# Mutations in an antibody Fv directed at bacterial ribonuclease H

The target is a bacterial ribonuclease H, an enzyme that cleaves the RNA strand of RNA–DNA hybrids. The modelled site spans helices and adjoining loops, mixing charged and hydrophobic side chains.

Target sequence: MVRGCFDGASRGNPGEACAGAFLEDQDGKVLWECSQYLGVRTNNEAEYEALLRLLEEARRRGVAELEVCGDSRLVVCQVNRQWKINLPHLRELASRAWELMEGMKVTLRWVPREQNARADALSNRALDERKRG

Starting Fv: VH: EVQLQESGPSLVKPSQTLSLTCSVTGDSVADHTWSWIRKFPGNKLEYMGYINYSGRTYYHPSLKSRISITRDTSKNQHYLQLSSVTTEDTATYYCANFGLSYWGEGTLVTVSA VL: DIVLTQSPATLSVTPGDSVSLSCRASQSVDFFLHWYQQKSHESPRLLIKYVDMLVSGIPSRFSGSGSGTDFTLSINSVETEDFGMYFCQQSGGLPFTFGGGTKLEIK

Computed backbone of the complex, before any changes:
Amino acid sequence: MVRGCFDGASRGNPGEACAGAFLEDQDGKVLWECSQYLGVRTNNEAEYEALLRLLEEARRRGVAELEVCGDSRLVVCQVNRQWKINLPHLRELASRAWELMEGMKVTLRWVPREQNARADALSNRALDERKRG
Amino acid sequence: EVQLQESGPSLVKPSQTLSLTCSVTGDSVADHTWSWIRKFPGNKLEYMGYINYSGRTYYHPSLKSRISITRDTSKNQHYLQLSSVTTEDTATYYCANFGLSYWGEGTLVTVSA
Amino acid sequence: DIVLTQSPATLSVTPGDSVSLSCRASQSVDFFLHWYQQKSHESPRLLIKYVDMLVSGIPSRFSGSGSGTDFTLSINSVETEDFGMYFCQQSGGLPFTFGGGTKLEIK
């Protein structure tokens, strides 16, 4: 089973934001990593964008079964349809996530931030690289 | 606005290869996943397969030995080939996006001696 | 393959009636269930995606409900342009599959 984690980071809400995500195989071998500057976004938007990039890559690879972890309770609960999505732009992001999940068996679950260290490092790397530029 | 249009022969003889083209306007074939679906007499719909934005394909298991879905991104087209056809392949063939929200007009292909 | 069973096969109604169409899946498709309308000589038209999300441009008299294996399309006060075939479709597992359809016809 392929496994992945995502994290969105922003410096301010809204603020400069980045997406961090990765995929690994069942043996823990890293298949793919993403560290991408997003421009100015809210915290929730950055988290959604990180999830979307993870799902896009899983789809590109033809992954049939995927476990996804993130430390945003809002994104996890909205995408799992455990929480109502009141904001139209978040509903649009969730709809994009659902389309990417079609034909895959995706298990999306919440983890504490300290258990999401790799994805967090990837999101902060992109922010750190932007400061140097 | 995305528009899809199927084209190809309407009559194919048994044992030949059915070949159809889907022409796409309003979006890039290279950027998305594209589907083929067919509707048999009697209103049965069958999802045939897709080609994704990296060029990887998925085929319905019952068609896997006979089907090929390809694309030409420079022409903004994608294609269906179904080999060794029989009269049971007579159907209206549709191309669509992956989410099945945009459909072509469909083209009836009759397989007959 | 995930089998989608639609019932009834045919539903005869008078314009103004309210109706419900059933779709049952052989295994859970979670919320990856969609509804289409197809009129004679036309392509399928997506009405509702993900159980209950009405597609832009589709009249509000259409609504959807259900989860897992049991789903319903409702049409409140059927209009003459609503007659035709209705299909459910699942995208929870490959191959994607369609129901056998329900024909909505004038009584």

All structures and binding outcomes here come from computation, not experiment. Numbering runs sequentially along each chain, without an antibody scheme. Binder residues are marked HC (heavy chain) or LC (light chain), and unmarked residues belong to the target. Each variant is built on and compared with the current lead, the best design so far.

## LC tyrosine 50 to proline

LC Tyr50, in CDR-L2, lies against Trp98 and Glu102. It hydrogen-bonds to Glu102, to the Glu99 backbone and, through its own backbone, to Arg81. Owing to the proline, the modelled complex weakens sharply, and no reliable pose emerges. Proline removes the aromatic ring and may also distort the loop.

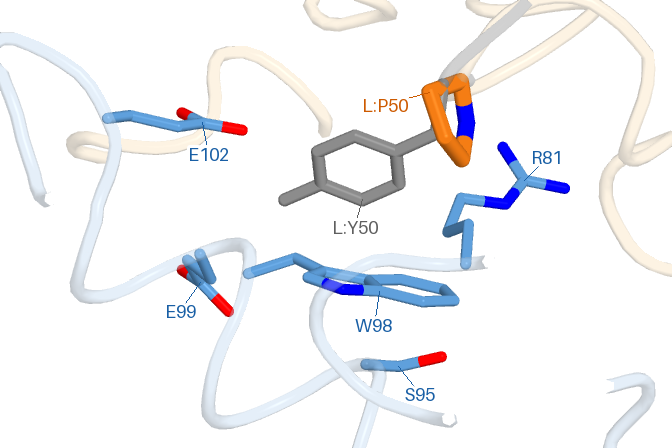
LC Tyr50 (gray) to proline (orange), overlaid on the earlier pose, with target Arg81, Trp98, Glu99 and Glu102 in blue. Dashes in these pictures mark polar contacts in a single prediction; the text follows the consensus of the predictions, so the two can differ.

## LC phenylalanine 31 to asparagine

LC Phe31, in CDR-L1, rests against Arg81 and Trp98. Asparagine here is notable because it severely impairs predicted binding. The variant cannot be placed with confidence. A small polar amide is probably a poor substitute for a ring beside these broad, flat side chains.

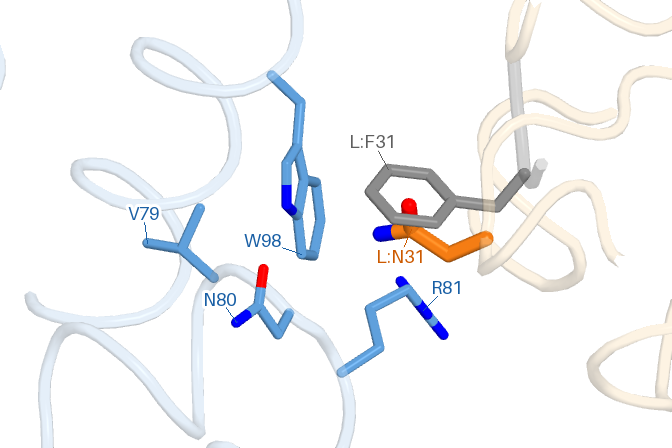
LC Phe31 to asparagine, with target Val79, Asn80, Arg81 and Trp98.

## LC phenylalanine 32 to isoleucine

LC Phe32, also in CDR-L1, contacts Trp98, Met101 and Glu102. Isoleucine appears inconsequential for predicted binding and is not kept.

The new side chain touches only Glu102, and LC Ser91 loses its backbone bond to Gly103. New hydrogen bonds may compensate: HC Asn52 to the Arg59 backbone, LC His34 to Glu102, and LC Lys49 to Ser95.

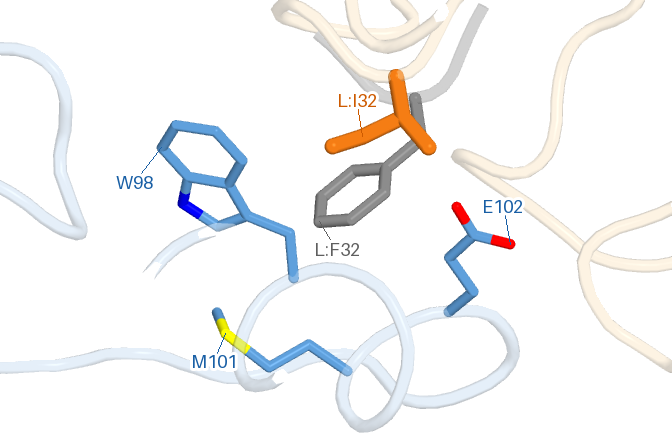
LC Phe32 to isoleucine, with target Trp98, Met101 and Glu102.

## LC tyrosine 50 to serine

Serine keeps a hydroxyl but removes the ring that meets Trp98 and Glu102. The effect on computed binding, judged against the current lead, is a large reduction. No dependable pose results, suggesting that a hydroxyl on a short side chain cannot replace the ring.

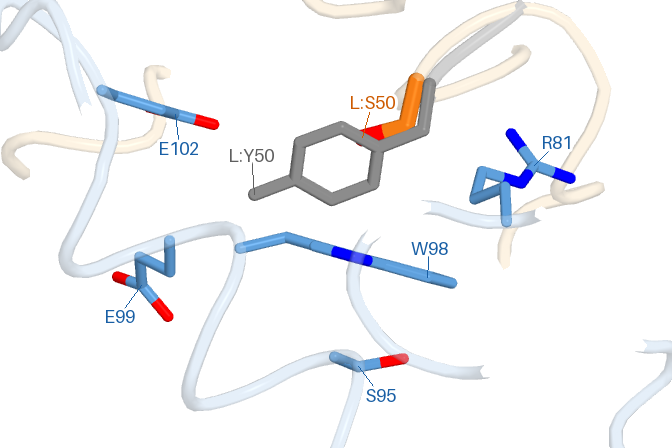
LC Tyr50 to serine, overlaid on the earlier pose, with target Arg81, Trp98 and Glu102.

## HC arginine 56 to phenylalanine

HC Arg56, in CDR-H2, only grazes Arg60 and Arg61. The phenylalanine variant is predicted to bind better and becomes the current lead. Its ring settles against Gly62. The gain may reflect both packing on exposed backbone and the removal of a positive charge beside target arginines.

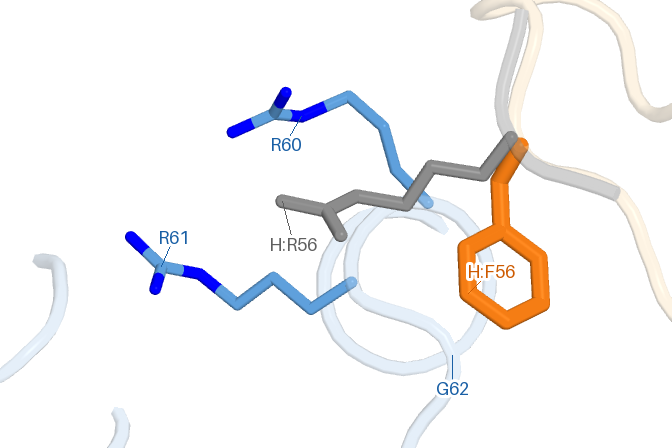
HC Arg56 to phenylalanine, with target Arg60, Arg61 and Gly62.

## LC serine 91 to alanine

LC Ser91, in CDR-L3, touches Glu102 and shares a backbone hydrogen bond with Gly103. With alanine, the modelled complex strengthens, and the mutation is carried forward. Both contacts persist, and LC His34 gains a hydrogen bond to Glu102. Removing the hydroxyl may let the glutamate sit more favorably beside the histidine.

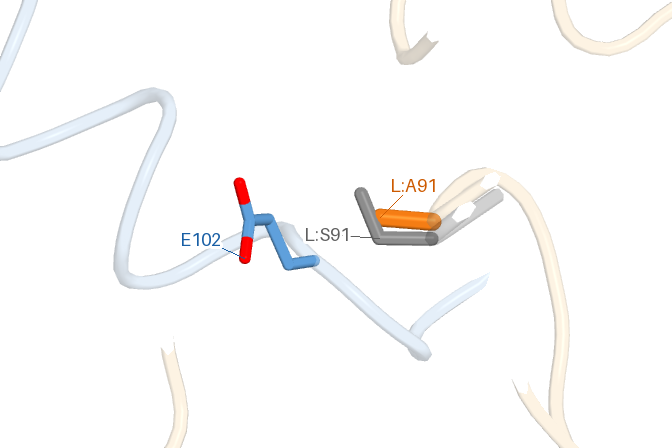
LC Ser91 to alanine, with target Glu102.

## LC phenylalanine 96 to threonine

LC Phe96, in CDR-L3, covers Glu102 and Gly103. Threonine merits attention because it impairs predicted binding. It makes no lasting target contact, probably because it is too short to span the gap.

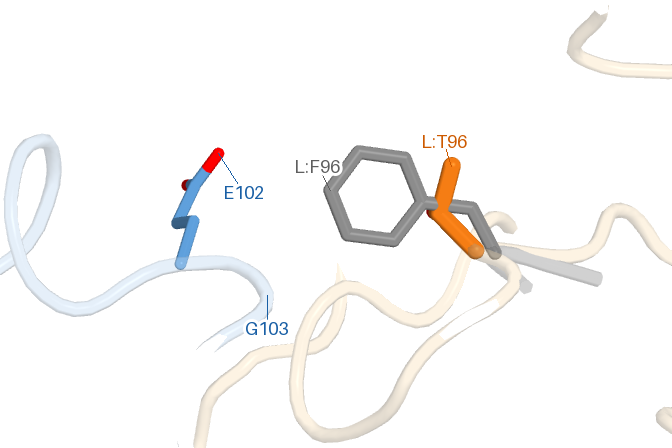
LC Phe96 to threonine, with target Glu102 and Gly103.

## LC tyrosine 50 to leucine

Leucine puts an aliphatic group where tyrosine meets Trp98, Glu99 and Glu102. The mutation appears detrimental to predicted binding.

The backbone bond to Arg81 and packing against Trp98 survive, but the Glu99 and Glu102 contacts disappear, and LC Phe32 loses Trp98. Hydrophobic bulk seems to replace only part of what the ring supplies.

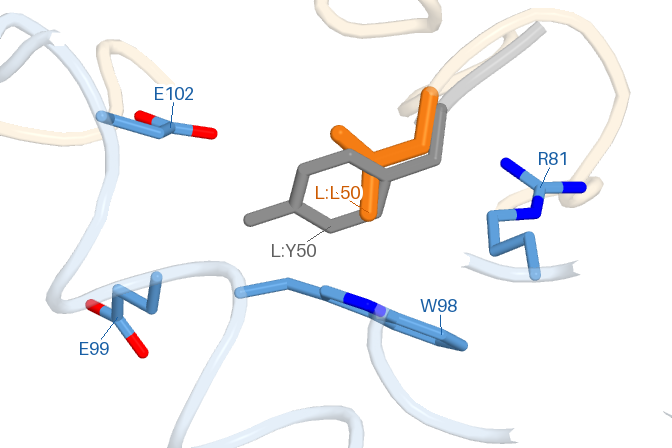
LC Tyr50 to leucine, with target Arg81, Trp98, Glu99 and Glu102.

## LC tyrosine 50 to serine, alongside HC Phe56 and LC Ala91

Serine again replaces the ring facing Trp98 and Glu102, now in the updated lead. The effect on computed binding is again a large reduction, with no trustworthy pose. The retained mutations apparently cannot offset the missing ring.

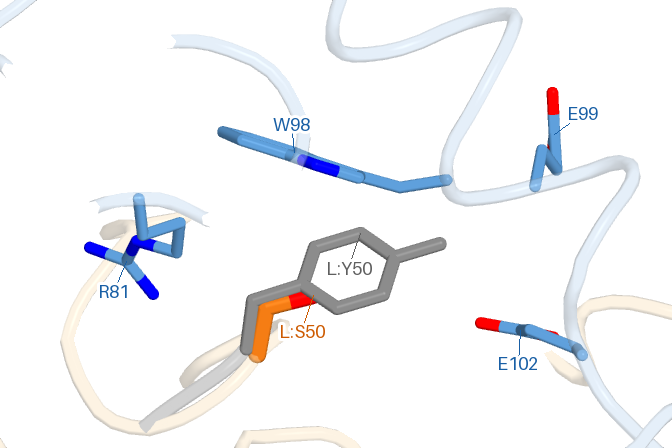
LC Tyr50 to serine, overlaid on the earlier pose, with target Arg81, Trp98, Glu99 and Glu102.

## LC phenylalanine 96 to isoleucine

This mutation exchanges the ring over Glu102 and Gly103 for a branched hydrocarbon. The variant is predicted to bind worse. Isoleucine holds no consistent target contact, and LC Phe32 loses Glu102. Together with threonine, this suggests that the position needs reach or a flat face beyond simple hydrophobicity.

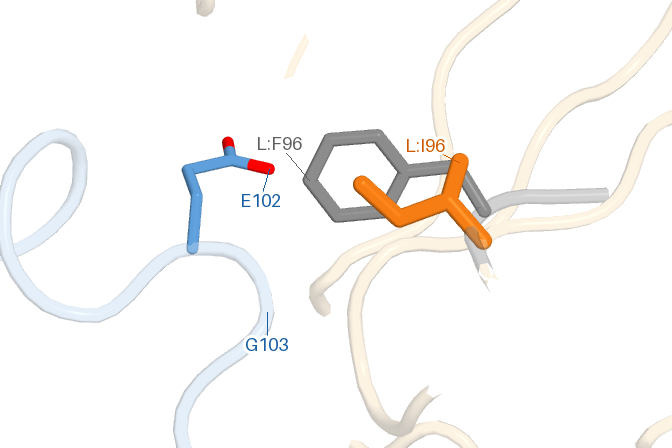
LC Phe96 to isoleucine, with target Glu102 and Gly103.

## LC glycine 92 to leucine

LC Gly92, in CDR-L3, makes only marginal contact with Met104. With leucine, the modelled complex stays about as strong as before, so the lead is unchanged. Leucine merely brushes Gly103, Met104 and Lys105, while LC Phe32 loses its packing against Trp98.

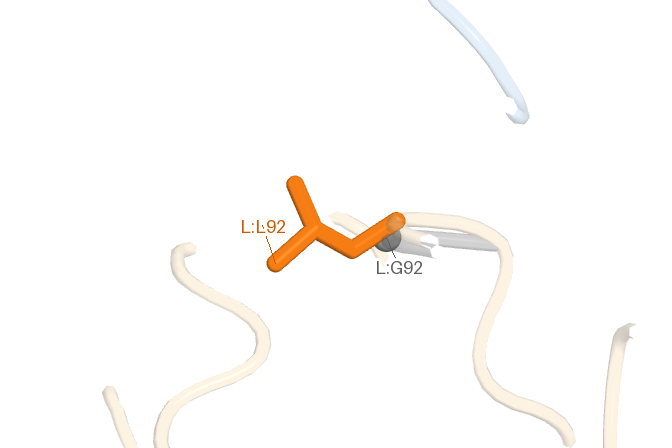
LC Gly92 to leucine, with no target residue near enough to draw.

## LC glycine 92 to phenylalanine

The same glycine, at the fringe of Met104, now gives way to an aromatic residue. This mutation is of interest because it improves predicted binding, and it joins the current lead. Phenylalanine only skims Gly103 and Met104, so the contacts do not explain its advantage over glycine or leucine.

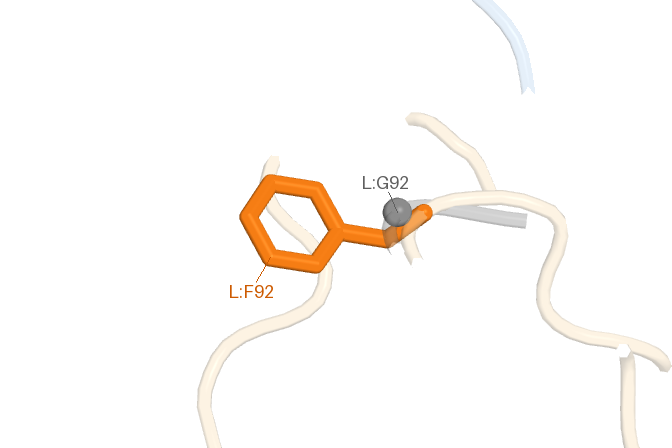
LC Gly92 to phenylalanine, with no target residue near enough to draw.

## LC phenylalanine 32 to lysine

Lysine introduces a positive charge where the ring contacts Trp98, Met101 and Glu102. The mutation appears detrimental to modelled binding.

Lysine touches only Met101 and forms no salt bridge with Glu102, although LC Tyr50 gains a hydrogen bond to the Trp98 backbone. Since isoleucine is tolerated in the starting design, the position probably prefers a nonpolar side chain.

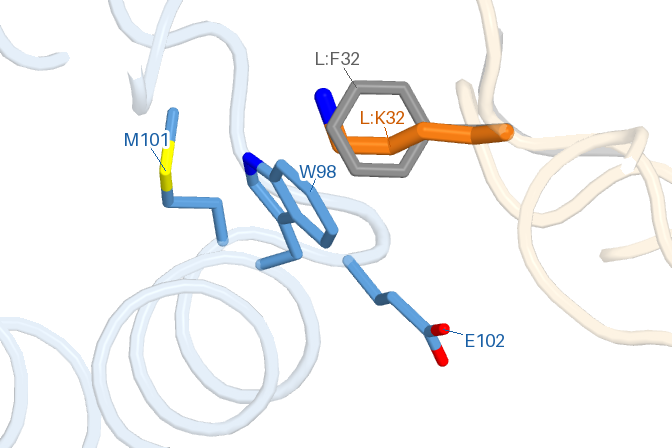
LC Phe32 to lysine, with target Trp98, Met101 and Glu102.

## LC phenylalanine 92 to tyrosine

Tyrosine adds a hydroxyl to the residue that skims Gly103 and Met104. The effect on predicted binding, judged against the current lead, is neutral, and phenylalanine stays. The same faint contacts remain, and the hydroxyl seems to find no partner.

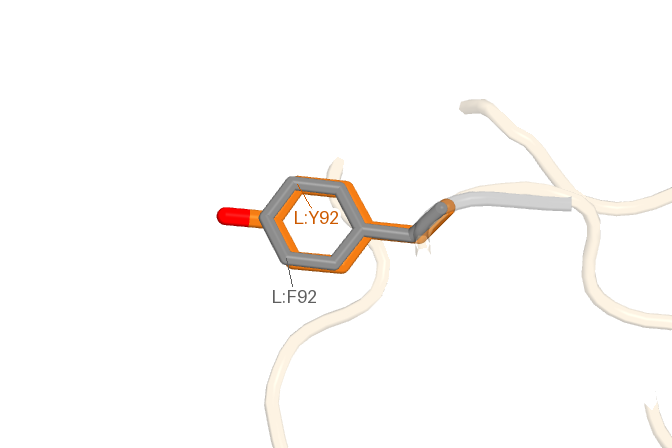
LC Phe92 to tyrosine, with no target residue near enough to draw.

## LC tyrosine 50 to phenylalanine

This mutation removes only the hydroxyl from the tyrosine that hydrogen-bonds to Glu102 and the Glu99 backbone. The variant is expected to bind about as well and is not adopted.

Those hydrogen bonds vanish, and LC Phe32 loses Trp98. However, the new ring lies against Trp98, Glu99 and Glu102, and the backbone bond to Arg81 holds. Set beside proline, serine and leucine, this points to the ring as the important feature.

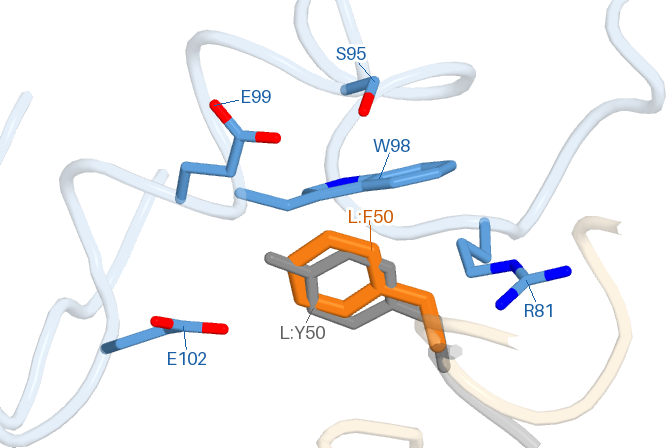
LC Tyr50 to phenylalanine, with target Arg81, Trp98, Glu99 and Glu102.

## LC aspartate 30 to glutamine

LC Asp30, in CDR-L1, has no persistent target contact. Owing to the glutamine, the modelled complex strengthens, and this variant becomes the current lead.

LC Gln30 hydrogen-bonds to the Val106 backbone. LC Phe31 also gains contact with Asn80, and LC Phe92 forms backbone-to-backbone bonds with Gly103 and Met104, while LC Met53 loses contact with target Arg91. Glutamine is longer than aspartate and can donate a side-chain hydrogen bond, which may help draw neighboring CDR-L3 against the target.

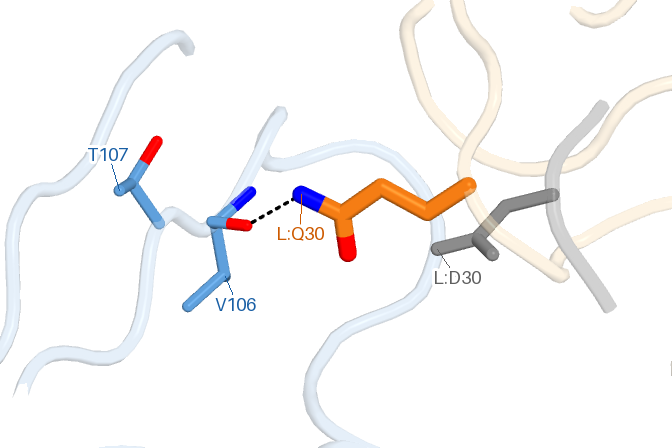
LC Asp30 to glutamine, with target Val106 and Thr107.

## LC leucine 94 to lysine

LC Leu94, in CDR-L3, sits against Gly103. Lysine is instructive because it impairs predicted binding. It still contacts Gly103, but the hydrogen bonds from LC Gln30 to Val106 and from LC Phe92 to Met104 are lost. A flexible, charged side chain may unsettle this edge of the interface.

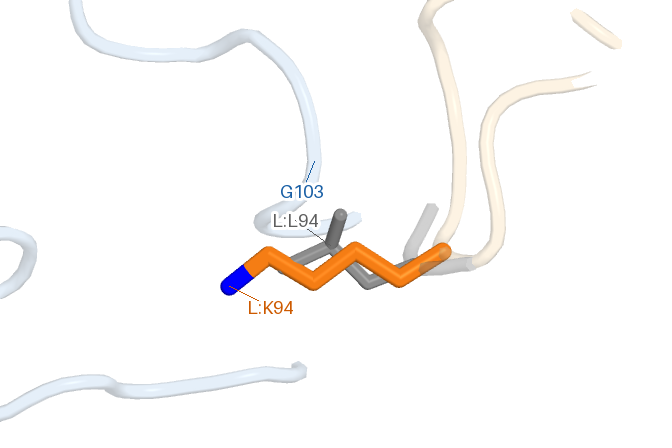
LC Leu94 to lysine, with target Gly103.

## The design with HC Phe56, LC Gln30, LC Ala91 and LC Phe92

The best design combines HC arginine 56 to phenylalanine, LC serine 91 to alanine, LC glycine 92 to phenylalanine and LC aspartate 30 to glutamine. Its predicted binding is far better than that of the starting Fv, and its interface is modelled with confidence.

Final Fv: VH: EVQLQESGPSLVKPSQTLSLTCSVTGDSVADHTWSWIRKFPGNKLEYMGYINYSGFTYYHPSLKSRISITRDTSKNQHYLQLSSVTTEDTATYYCANFGLSYWGEGTLVTVSA VL: DIVLTQSPATLSVTPGDSVSLSCRASQSVQFFLHWYQQKSHESPRLLIKYVDMLVSGIPSRFSGSGSGTDFTLSINSVETEDFGMYFCQQAFGLPFTFGGGTKLEIK

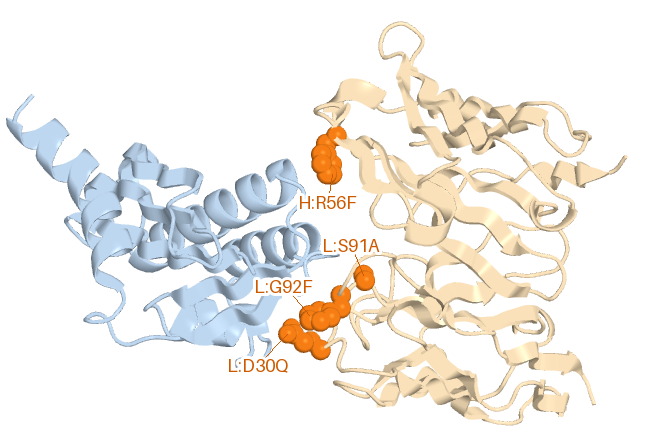
The final complex, with the target pale blue, the binder pale orange and the mutated side chains as orange spheres.

## What the target asks of a binder

The predictions favor a largely aromatic surface around Trp98, Glu102 and Gly103. LC position 50 does best with tyrosine or phenylalanine, and phenylalanine outperforms the replacements tried at LC positions 31 and 96. LC position 32 accepts phenylalanine or isoleucine. HC Phe98 against Arg59 and Glu102, LC Met53 against Trp98, and the LC Asp52 salt bridge to Arg81 also persist, though their contributions are untested.

Around this core, the predictions favor alanine at LC position 91, with LC His34 bonding to Glu102, and phenylalanine at HC position 56, beside the target's arginines. They also favor engaging the backbone from Gly103 to Val106. LC Gln30 reaches Val106, while LC Phe92 in the final model bonds backbone to backbone with Gly103, Met104 and Lys105 and rests against Lys105.

The changes to avoid, by these predictions, are losing the rings at LC positions 31, 50 and 96, and placing lysine at LC position 32 or 94.